Student: How does a binder grip a surface that mixes greasy side chains, charged groups and a strand's polar backbone, each needing a different partner? Our target is a phosphohistidine phosphatase from the Bacteroidota/Chlorobiota group.

Target sequence: MKQIYFIRHAKSDWSNPQLNDHERPLNKRGMKDAPLMAEIMQKSGISPDAIFSSTAKRAFTTAEIFFRYFPKAHLVAVPELYHANEITLQDFITYTDNKYNTIFIIAHNPGLNFFCSFYPEFSLPNIPTTGVIGIEADIDNWTDFNIKKSRIILEDYPKKHK

Starting minibinder, 77 residues: MTEEDRRKVYRLIFKLLALADKNPEKKNLVIFISYKDGKYQVLLDLYDEEKPGSYSRIADKDLTLDEFEEYVDKLNQ

Computed backbone of the complex, before any changes:
Amino acid sequence: MKQIYFIRHAKSDWSNPQLNDHERPLNKRGMKDAPLMAEIMQKSGISPDAIFSSTAKRAFTTAEIFFRYFPKAHLVAVPELYHANEITLQDFITYTDNKYNTIFIIAHNPGLNFFCSFYPEFSLPNIPTTGVIGIEADIDNWTDFNIKKSRIILEDYPKKHK
Amino acid sequence: MTEEDRRKVYRLIFKLLALADKNPEKKNLVIFISYKDGKYQVLLDLYDEEKPGSYSRIADKDLTLDEFEEYVDKLNQ
């Protein structure tokens, strides 16, 4: 069994209009929500082999916060996860090394939301910031990953815990 | 960048991770790759879980894709 946890980056700060989108940081709520969700996942016994992130500042900062709770994982930021669509997400997943059984992917809507919308179990109108969608796939090799061989096993987000 | 280029970058990332997994010191790799105008900025840090917040920068390179492949291939030898 293989597991993927999609994580939408935490809430952004829009107060500095001179920043381009890629450099927009987390706001105060985002800085609180990211460790909240990371701790909940850690206490649930979830343990990633690798954490993959968009290079956007808001995504990578979220990933660095998660990395503090999962320091045995590798942490990788790649430009291809910046505003990745569902096709790019699918393609990225299939290249994962088979020794890895559990991965985190920290990325953006609308790509994450659209990817998850193909699952009949998906119940959210939109994945909120710092929302976590866990997917379990009955596969031996990541190259065999597709939506039809997998199911959603977790839908979690900060408001559930406040 | 092309789809073929993207897939090559993915393969290079997982080659780097495979090299790190063979490290008996149990240090984890932190990789940051950005892309601009045909060049990849490749930042590699080693993280020591026994010393929280302790990173050691081992690479800070500005590479074409061919140079990135050559760099990774040399490490894999």

Tutor: All structures and binding effects here are computed, not measured. The binder's first strand pairs with the backbone of target Leu75 and Ala77, while its first helix lies across target Phe52, Phe92, Tyr95 and Tyr100. We compare each design with the reference, the best so far, beginning with this one.

Student: What does Arg6Thr + Ala18Val + Asp21Ser do in that helix?

Tutor: Predicted affinity decreases sharply. Asp21 hydrogen-bonds to target His74 and Tyr100 and forms a salt bridge with target Lys99; serine offers only a hydrogen bond to that lysine. Thr6 still meets target Glu80, and Val18 only grazes the surface. Losing the carboxylate is a plausible cause, though it is not isolated.

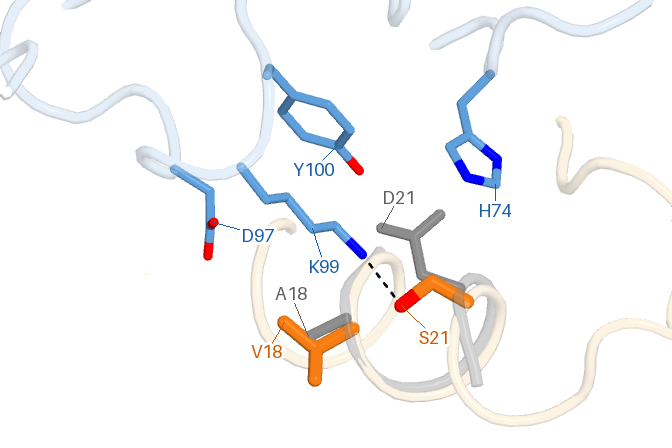
Asp21Ser and Ala18Val, with old side chains gray, new ones orange, and target His74, Asp97, Lys99 and Tyr100 blue. Here and below, any dashes link polar atoms that lie close in one sampled model; the discussion ignores those that don't recur across predictions.

Student: And Ile33Lys, in the first strand?

Tutor: It is predicted to weaken binding. Lysine still touches target Pro79, but the backbone hydrogen bond with target Ala77 disappears, as do those from binder Asn28 to the target's backbone. Branched isoleucine probably holds the strand in shape better.

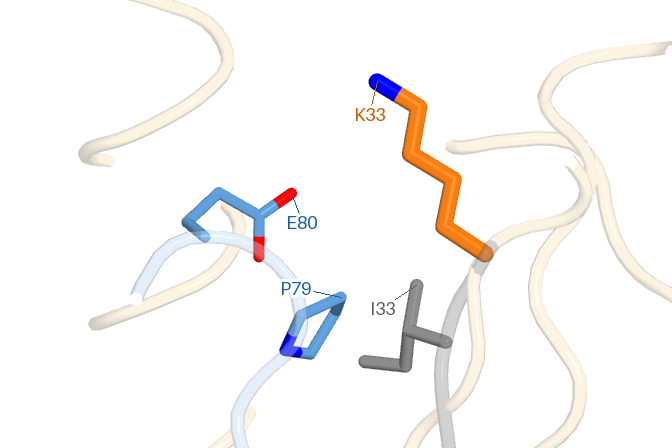
Ile33Lys near target Pro79 and Glu80, with the old binder overlaid on the new pose.

Student: What about Tyr10Phe + Phe14Gln + Tyr40Phe?

Tutor: Predicted affinity is essentially unchanged, so the reference stays. In the helix, Phe10 keeps tyrosine's partners and adds target Asp91. Gln14 gives up target Phe52 and Tyr100, but stays against target Tyr95 and Thr96 and hydrogen-bonds to the backbone of target Asp97, perhaps compensating. Binder position 40 makes no lasting contact either way.

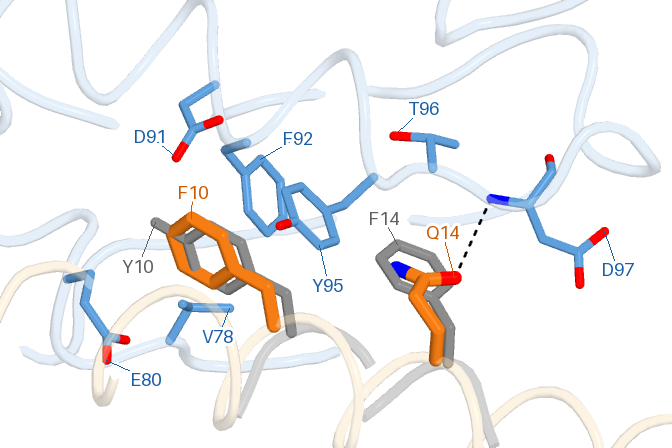
Phe14Gln and Tyr10Phe with target Glu80, Asp91, Phe92, Tyr95, Thr96 and Asp97.

Student: How does Arg6Leu + Phe14Trp + Phe32Leu fare?

Tutor: This design is predicted to bind far more weakly, and it cannot be placed reliably. In the reference, Arg6 touches target Glu80, Phe14 sits among aromatic rings, and Phe32 covers target Thr55, Phe60 and Ala77. Tryptophan may crowd its site, or Leu32 underfill its own, but the effects cannot be separated.

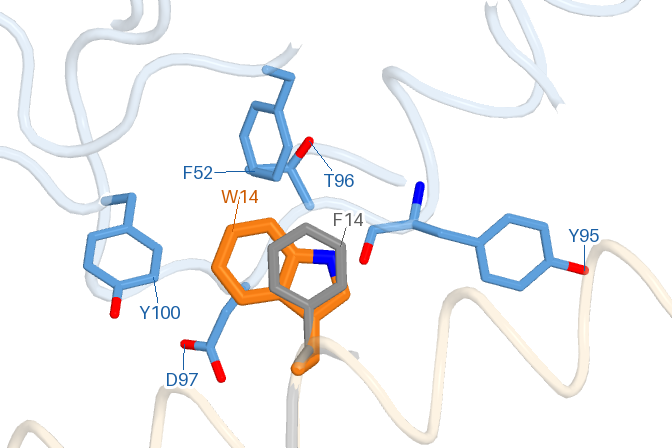
Phe14Trp with target Phe52, Tyr95, Thr96, Asp97 and Tyr100.

Student: What happens with Asp21Pro?

Tutor: It is predicted to destabilize the complex severely. The links to target His74, Lys99 and Tyr100 all vanish. Proline has no polar side chain to replace them and may also distort the helix. Together with the serine design, this suggests the aspartate matters.

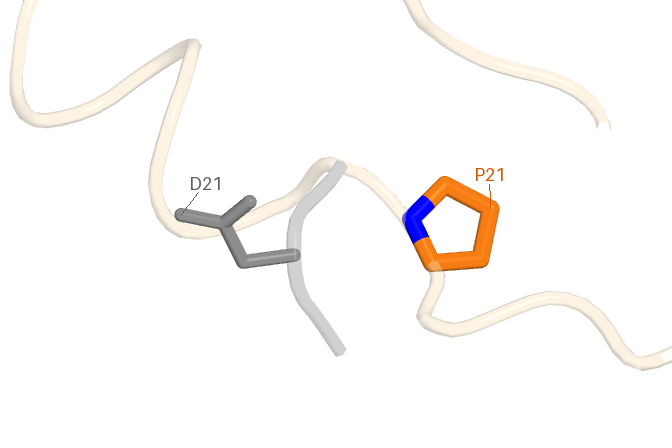
Asp21Pro, with the old binder overlaid on the new pose and no target residue near enough to draw.

Student: And Tyr47Leu, in the second strand?

Tutor: Predicted affinity increases, and this becomes the reference. Leucine rests against target Phe67 as tyrosine does, a reasonable hydrophobic match. Binder Asn28 and Glu49 actually lose some interactions, so the contacts do not explain the gain.

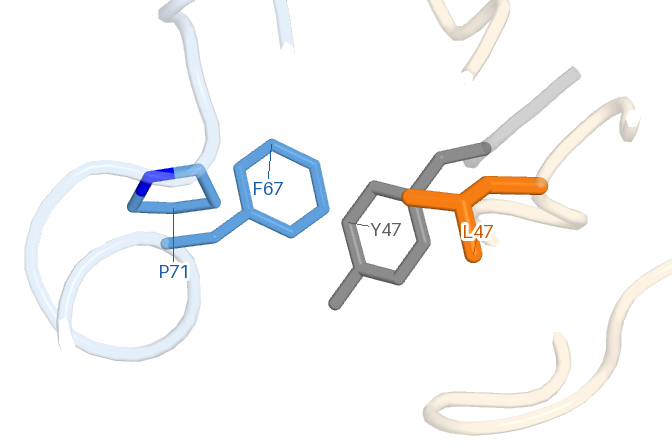
Tyr47Leu beside target Phe67 and Pro71.

Student: What comes of Arg7Phe + Ile31Met + Tyr35Ile?

Tutor: The combination is expected to reduce affinity greatly, leaving no dependable binding geometry. Phenylalanine cannot reproduce Arg7's salt bridge with target Asp91, and flexible methionine replaces a strand residue lying against target Val76. Tyr35 only brushes target Pro79. Any of these mutations could contribute.

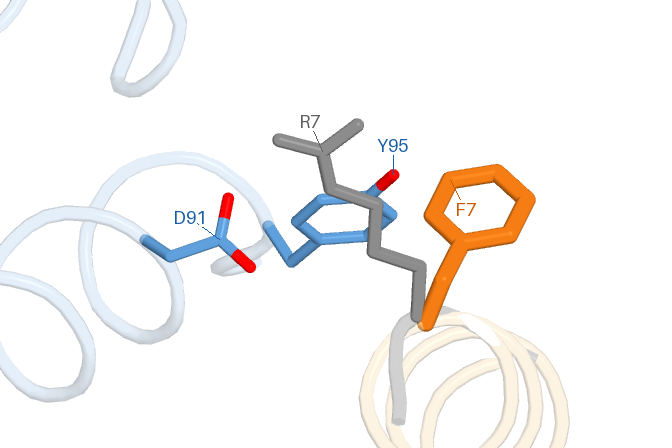
Arg7Phe near target Asp91 and Tyr95, with the variant overlaid on the earlier pose.

Student: How about Leu17Gln, in the helix?

Tutor: Predicted affinity decreases steeply, and the binder's placement becomes uncertain. Leu17 nestles among target Phe52, His74, Val76 and Tyr100. An amide in that largely nonpolar hollow would probably shed water without finding enough hydrogen bonds in return.

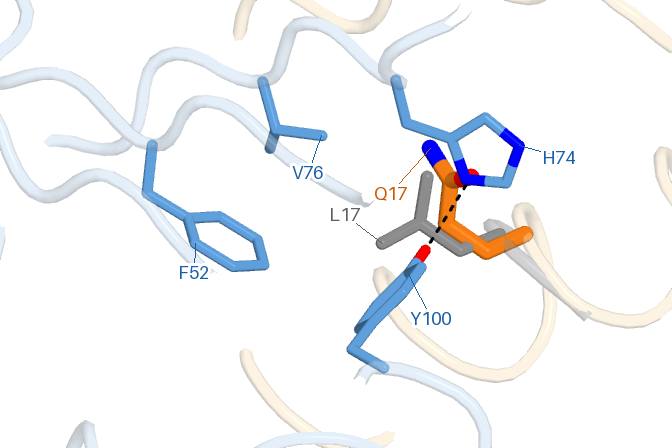
Leu17Gln among target Phe52, His74, Val76 and Tyr100.

Student: And Phe14Val?

Tutor: It is predicted to weaken binding drastically, with no trustworthy arrangement of the complex. Phe14 spans target Phe52, Phe92, Tyr95, Thr96 and Tyr100. Since the design with glutamine here holds level, valine's problem may be its short reach or its branching, which helices disfavor.

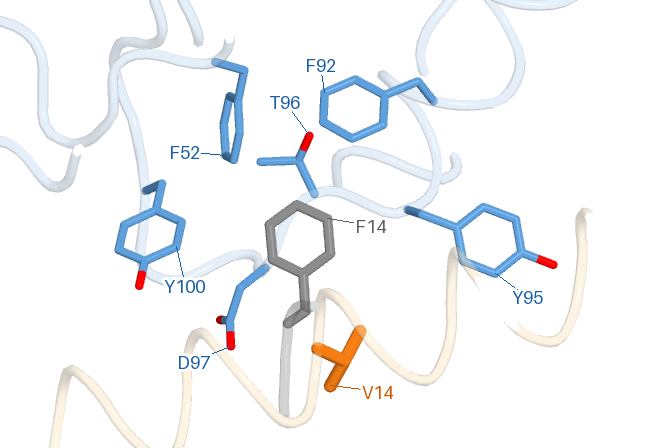
Phe14Val overlaid on the earlier pose, with target Phe52, Phe92, Tyr95 and Tyr100.

Student: What does Tyr10Val + Ile31Tyr do?

Tutor: The pair is predicted to destabilize the complex strongly. Val10 loses target Asp91 and binder Met1 leaves target Glu80, while Tyr31 preserves the strand pairing and contact with target Val76. These modest changes hardly explain the drop, though a bulky ring at 31 might strain the fit.

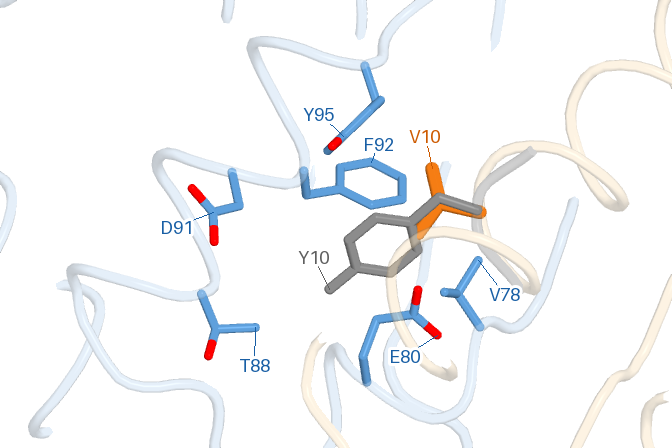
Tyr10Val with target Glu80, Asp91, Phe92 and Tyr95.

Student: And Ala20Ile + Val30Ala?

Tutor: This design is predicted to bind more weakly. Ile20 makes fuller contact with target His74, but Ala30 loses target Phe67, keeping only target Leu75. The lost hydrophobic cover on the strand may outweigh what the helix adds.

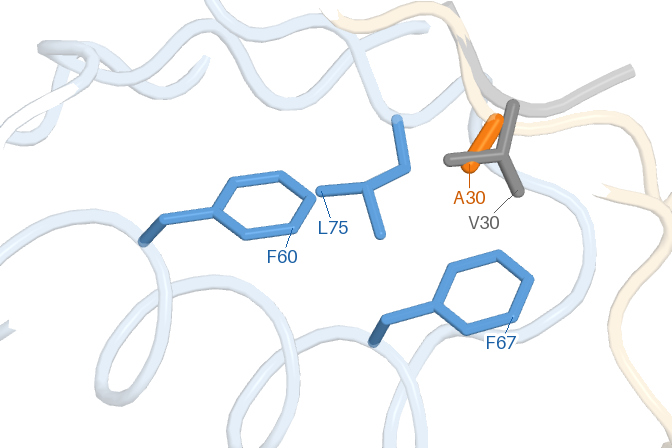
Val30Ala with target Phe60, Phe67 and Leu75.

Student: What about Tyr10Phe alone?

Tutor: Predicted affinity stays about level, and the reference keeps tyrosine. The ring still meets target Glu80, Asp91, Phe92 and Tyr95, and adds target Val78. The hydroxyl appears dispensable.

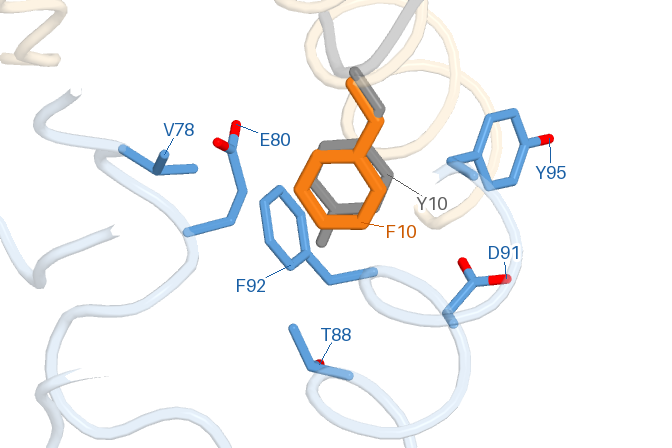
Tyr10Phe with target Val78, Glu80, Asp91, Phe92 and Tyr95.

Student: How does Leu29Phe + Ile31Leu turn out?

Tutor: It is expected to reduce affinity substantially. Phe29 makes backbone hydrogen bonds with target His74 and Leu75, which Leu29 only skims in this reference, and Leu31 retains isoleucine's partners. The contacts leave the loss unexplained.

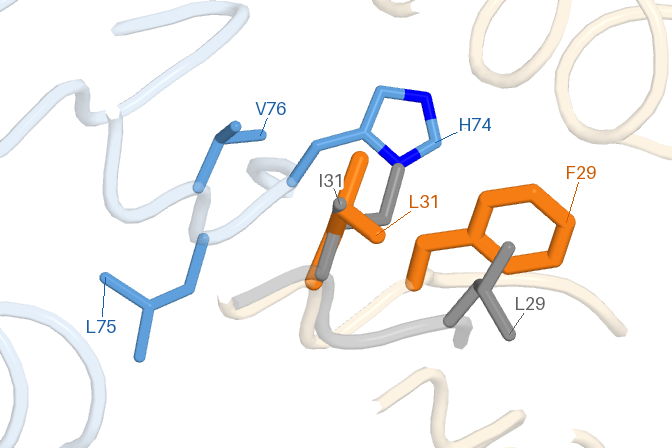
Ile31Leu and Leu29Phe along target His74, Leu75 and Val76.

Student: And Val30Phe + Phe32Asp?

Tutor: Predicted affinity decreases dramatically, and no convincing docked structure emerges. Val30 ordinarily lies on target Phe67 and Leu75, and Phe32 on target Thr55, Phe60 and Ala77. Burying a charge on that mostly greasy face is probably costly, although crowding by Phe30 could also matter.

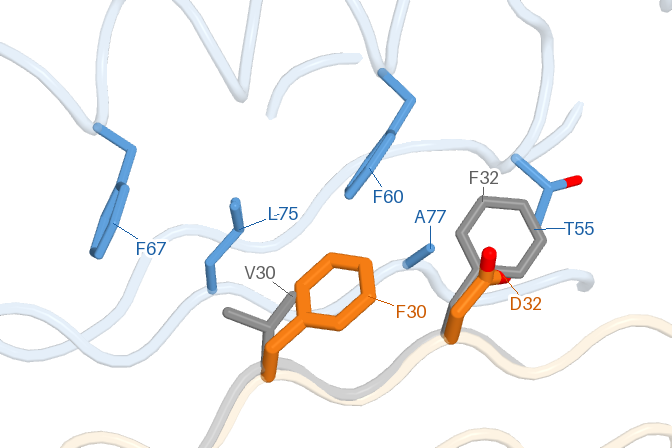
Val30Phe and Phe32Asp with target Thr55, Phe60, Phe67, Leu75 and Ala77.

Student: What happens with Arg7Lys?

Tutor: It is predicted to weaken binding. Lysine stays against target Tyr95 but loses the salt bridge with target Asp91. The charge is the same, so arginine's longer reach and broad, flat tip may be what suit this spot.

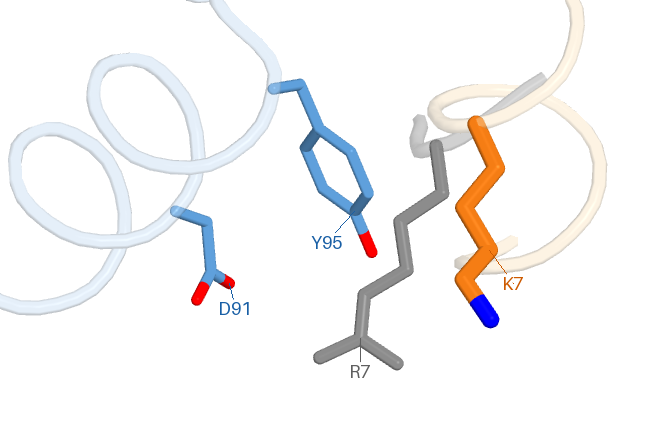
Arg7Lys beside target Asp91 and Tyr95.

Student: What about Asn28Gln + Leu47Tyr?

Tutor: This is expected to enhance affinity, and it becomes the reference. Asn28 scarcely reaches target Pro71, whereas the longer Gln28 hydrogen-bonds to the backbone of target Phe70, Pro71 and Ala73. Gln28 and Tyr47 both touch target Phe67, though binder Arg7 loses its salt bridge. With Tyr47 restored, only Gln28 differs from the start, so it accounts for the gain over that design.

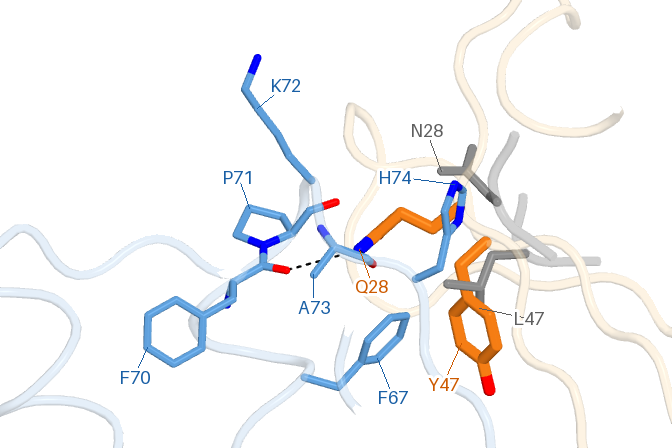
Asn28Gln and Leu47Tyr with target Phe67, Phe70, Pro71 and Ala73.

Student: And Glu3Ala + Ile31Ala + Glu49Pro?

Tutor: Together they are predicted to stabilize the complex, and all carry into the reference. Ala3 removes a negative charge near target Asp91, plausibly easing repulsion. Ala31 keeps the strand pairing and contact with target Val76. Pro49 touches target Pro71 as glutamate does and may stiffen its own loop. No single mutation can take the credit.

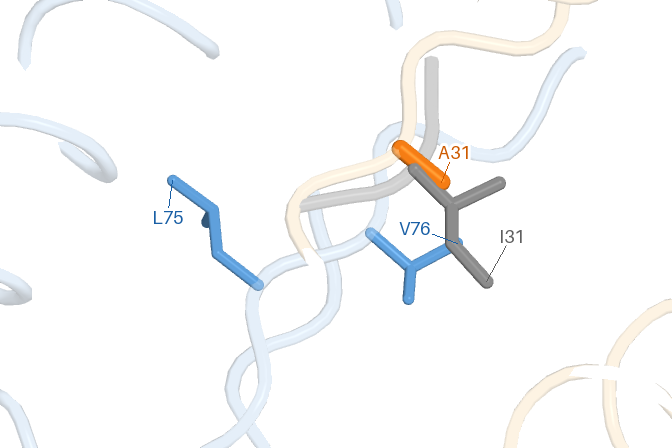
Ile31Ala beside target Leu75 and Val76.

Student: What does Leu29Phe do by itself?

Tutor: That design is predicted to bind much more weakly. The backbone hydrogen bonds survive, but binder residues 29 and 21 both stop nestling against target His74. The rigid ring may fit poorly there, which could also bear on the earlier Phe29 design.

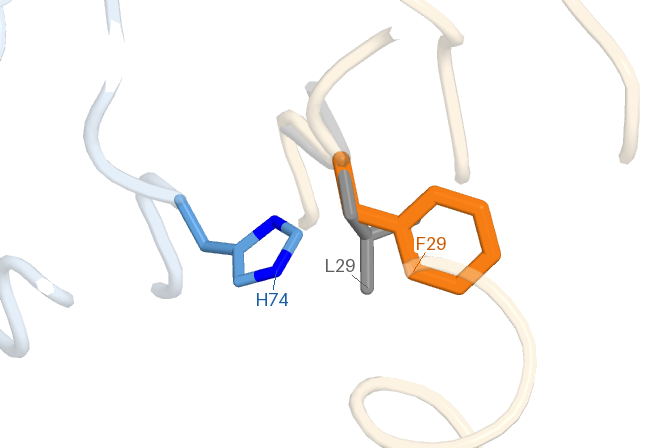
Leu29Phe beside target His74.

Student: Which design is best overall?

Tutor: The one carrying Glu3Ala + Asn28Gln + Ile31Ala + Glu49Pro. It is predicted to bind far more tightly than the start, with a confidently modelled interface.

Final sequence: MTAEDRRKVYRLIFKLLALADKNPEKKQLVAFISYKDGKYQVLLDLYDPEKPGSYSRIADKDLTLDEFEEYVDKLNQ

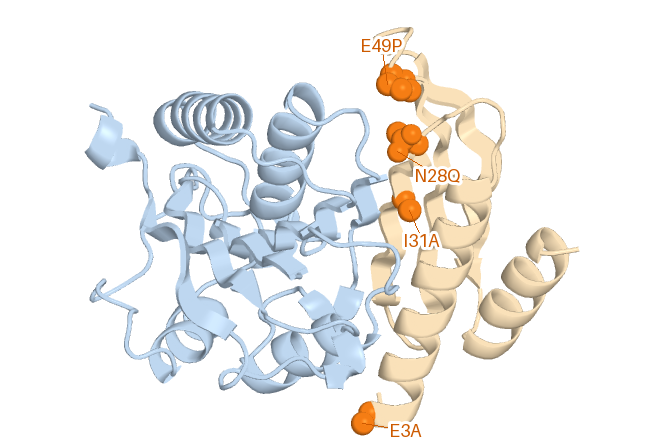
The final complex, with the target pale blue, the binder pale orange and side chains that differ from the start as orange spheres.

Student: So what does this target want from a binder?

Tutor: The predictions favor a strand whose positions 29, 31 and 33 pair with target Leu75 and Ala77, with leucine at 29, isoleucine at 33, and alanine sufficient at 31. Binder Val30 and Phe32 cover the hydrophobic face around target Phe67 and Phe60, while Gln28 reaches the target's loop backbone.

On the helix, they favor an aromatic ring at 10, a side chain with reach at 14, and nonpolar Leu17, flanked by Arg7 for target Asp91 and Asp21 for target His74, Lys99 and Tyr100.

They argue against lysine at 7 or 33, valine at 14, glutamine at 17, proline at 21 and phenylalanine at 29. Less certainly, because those mutations come in combinations, they disfavor extra bulk at 31 and negative charge at 3 or 32.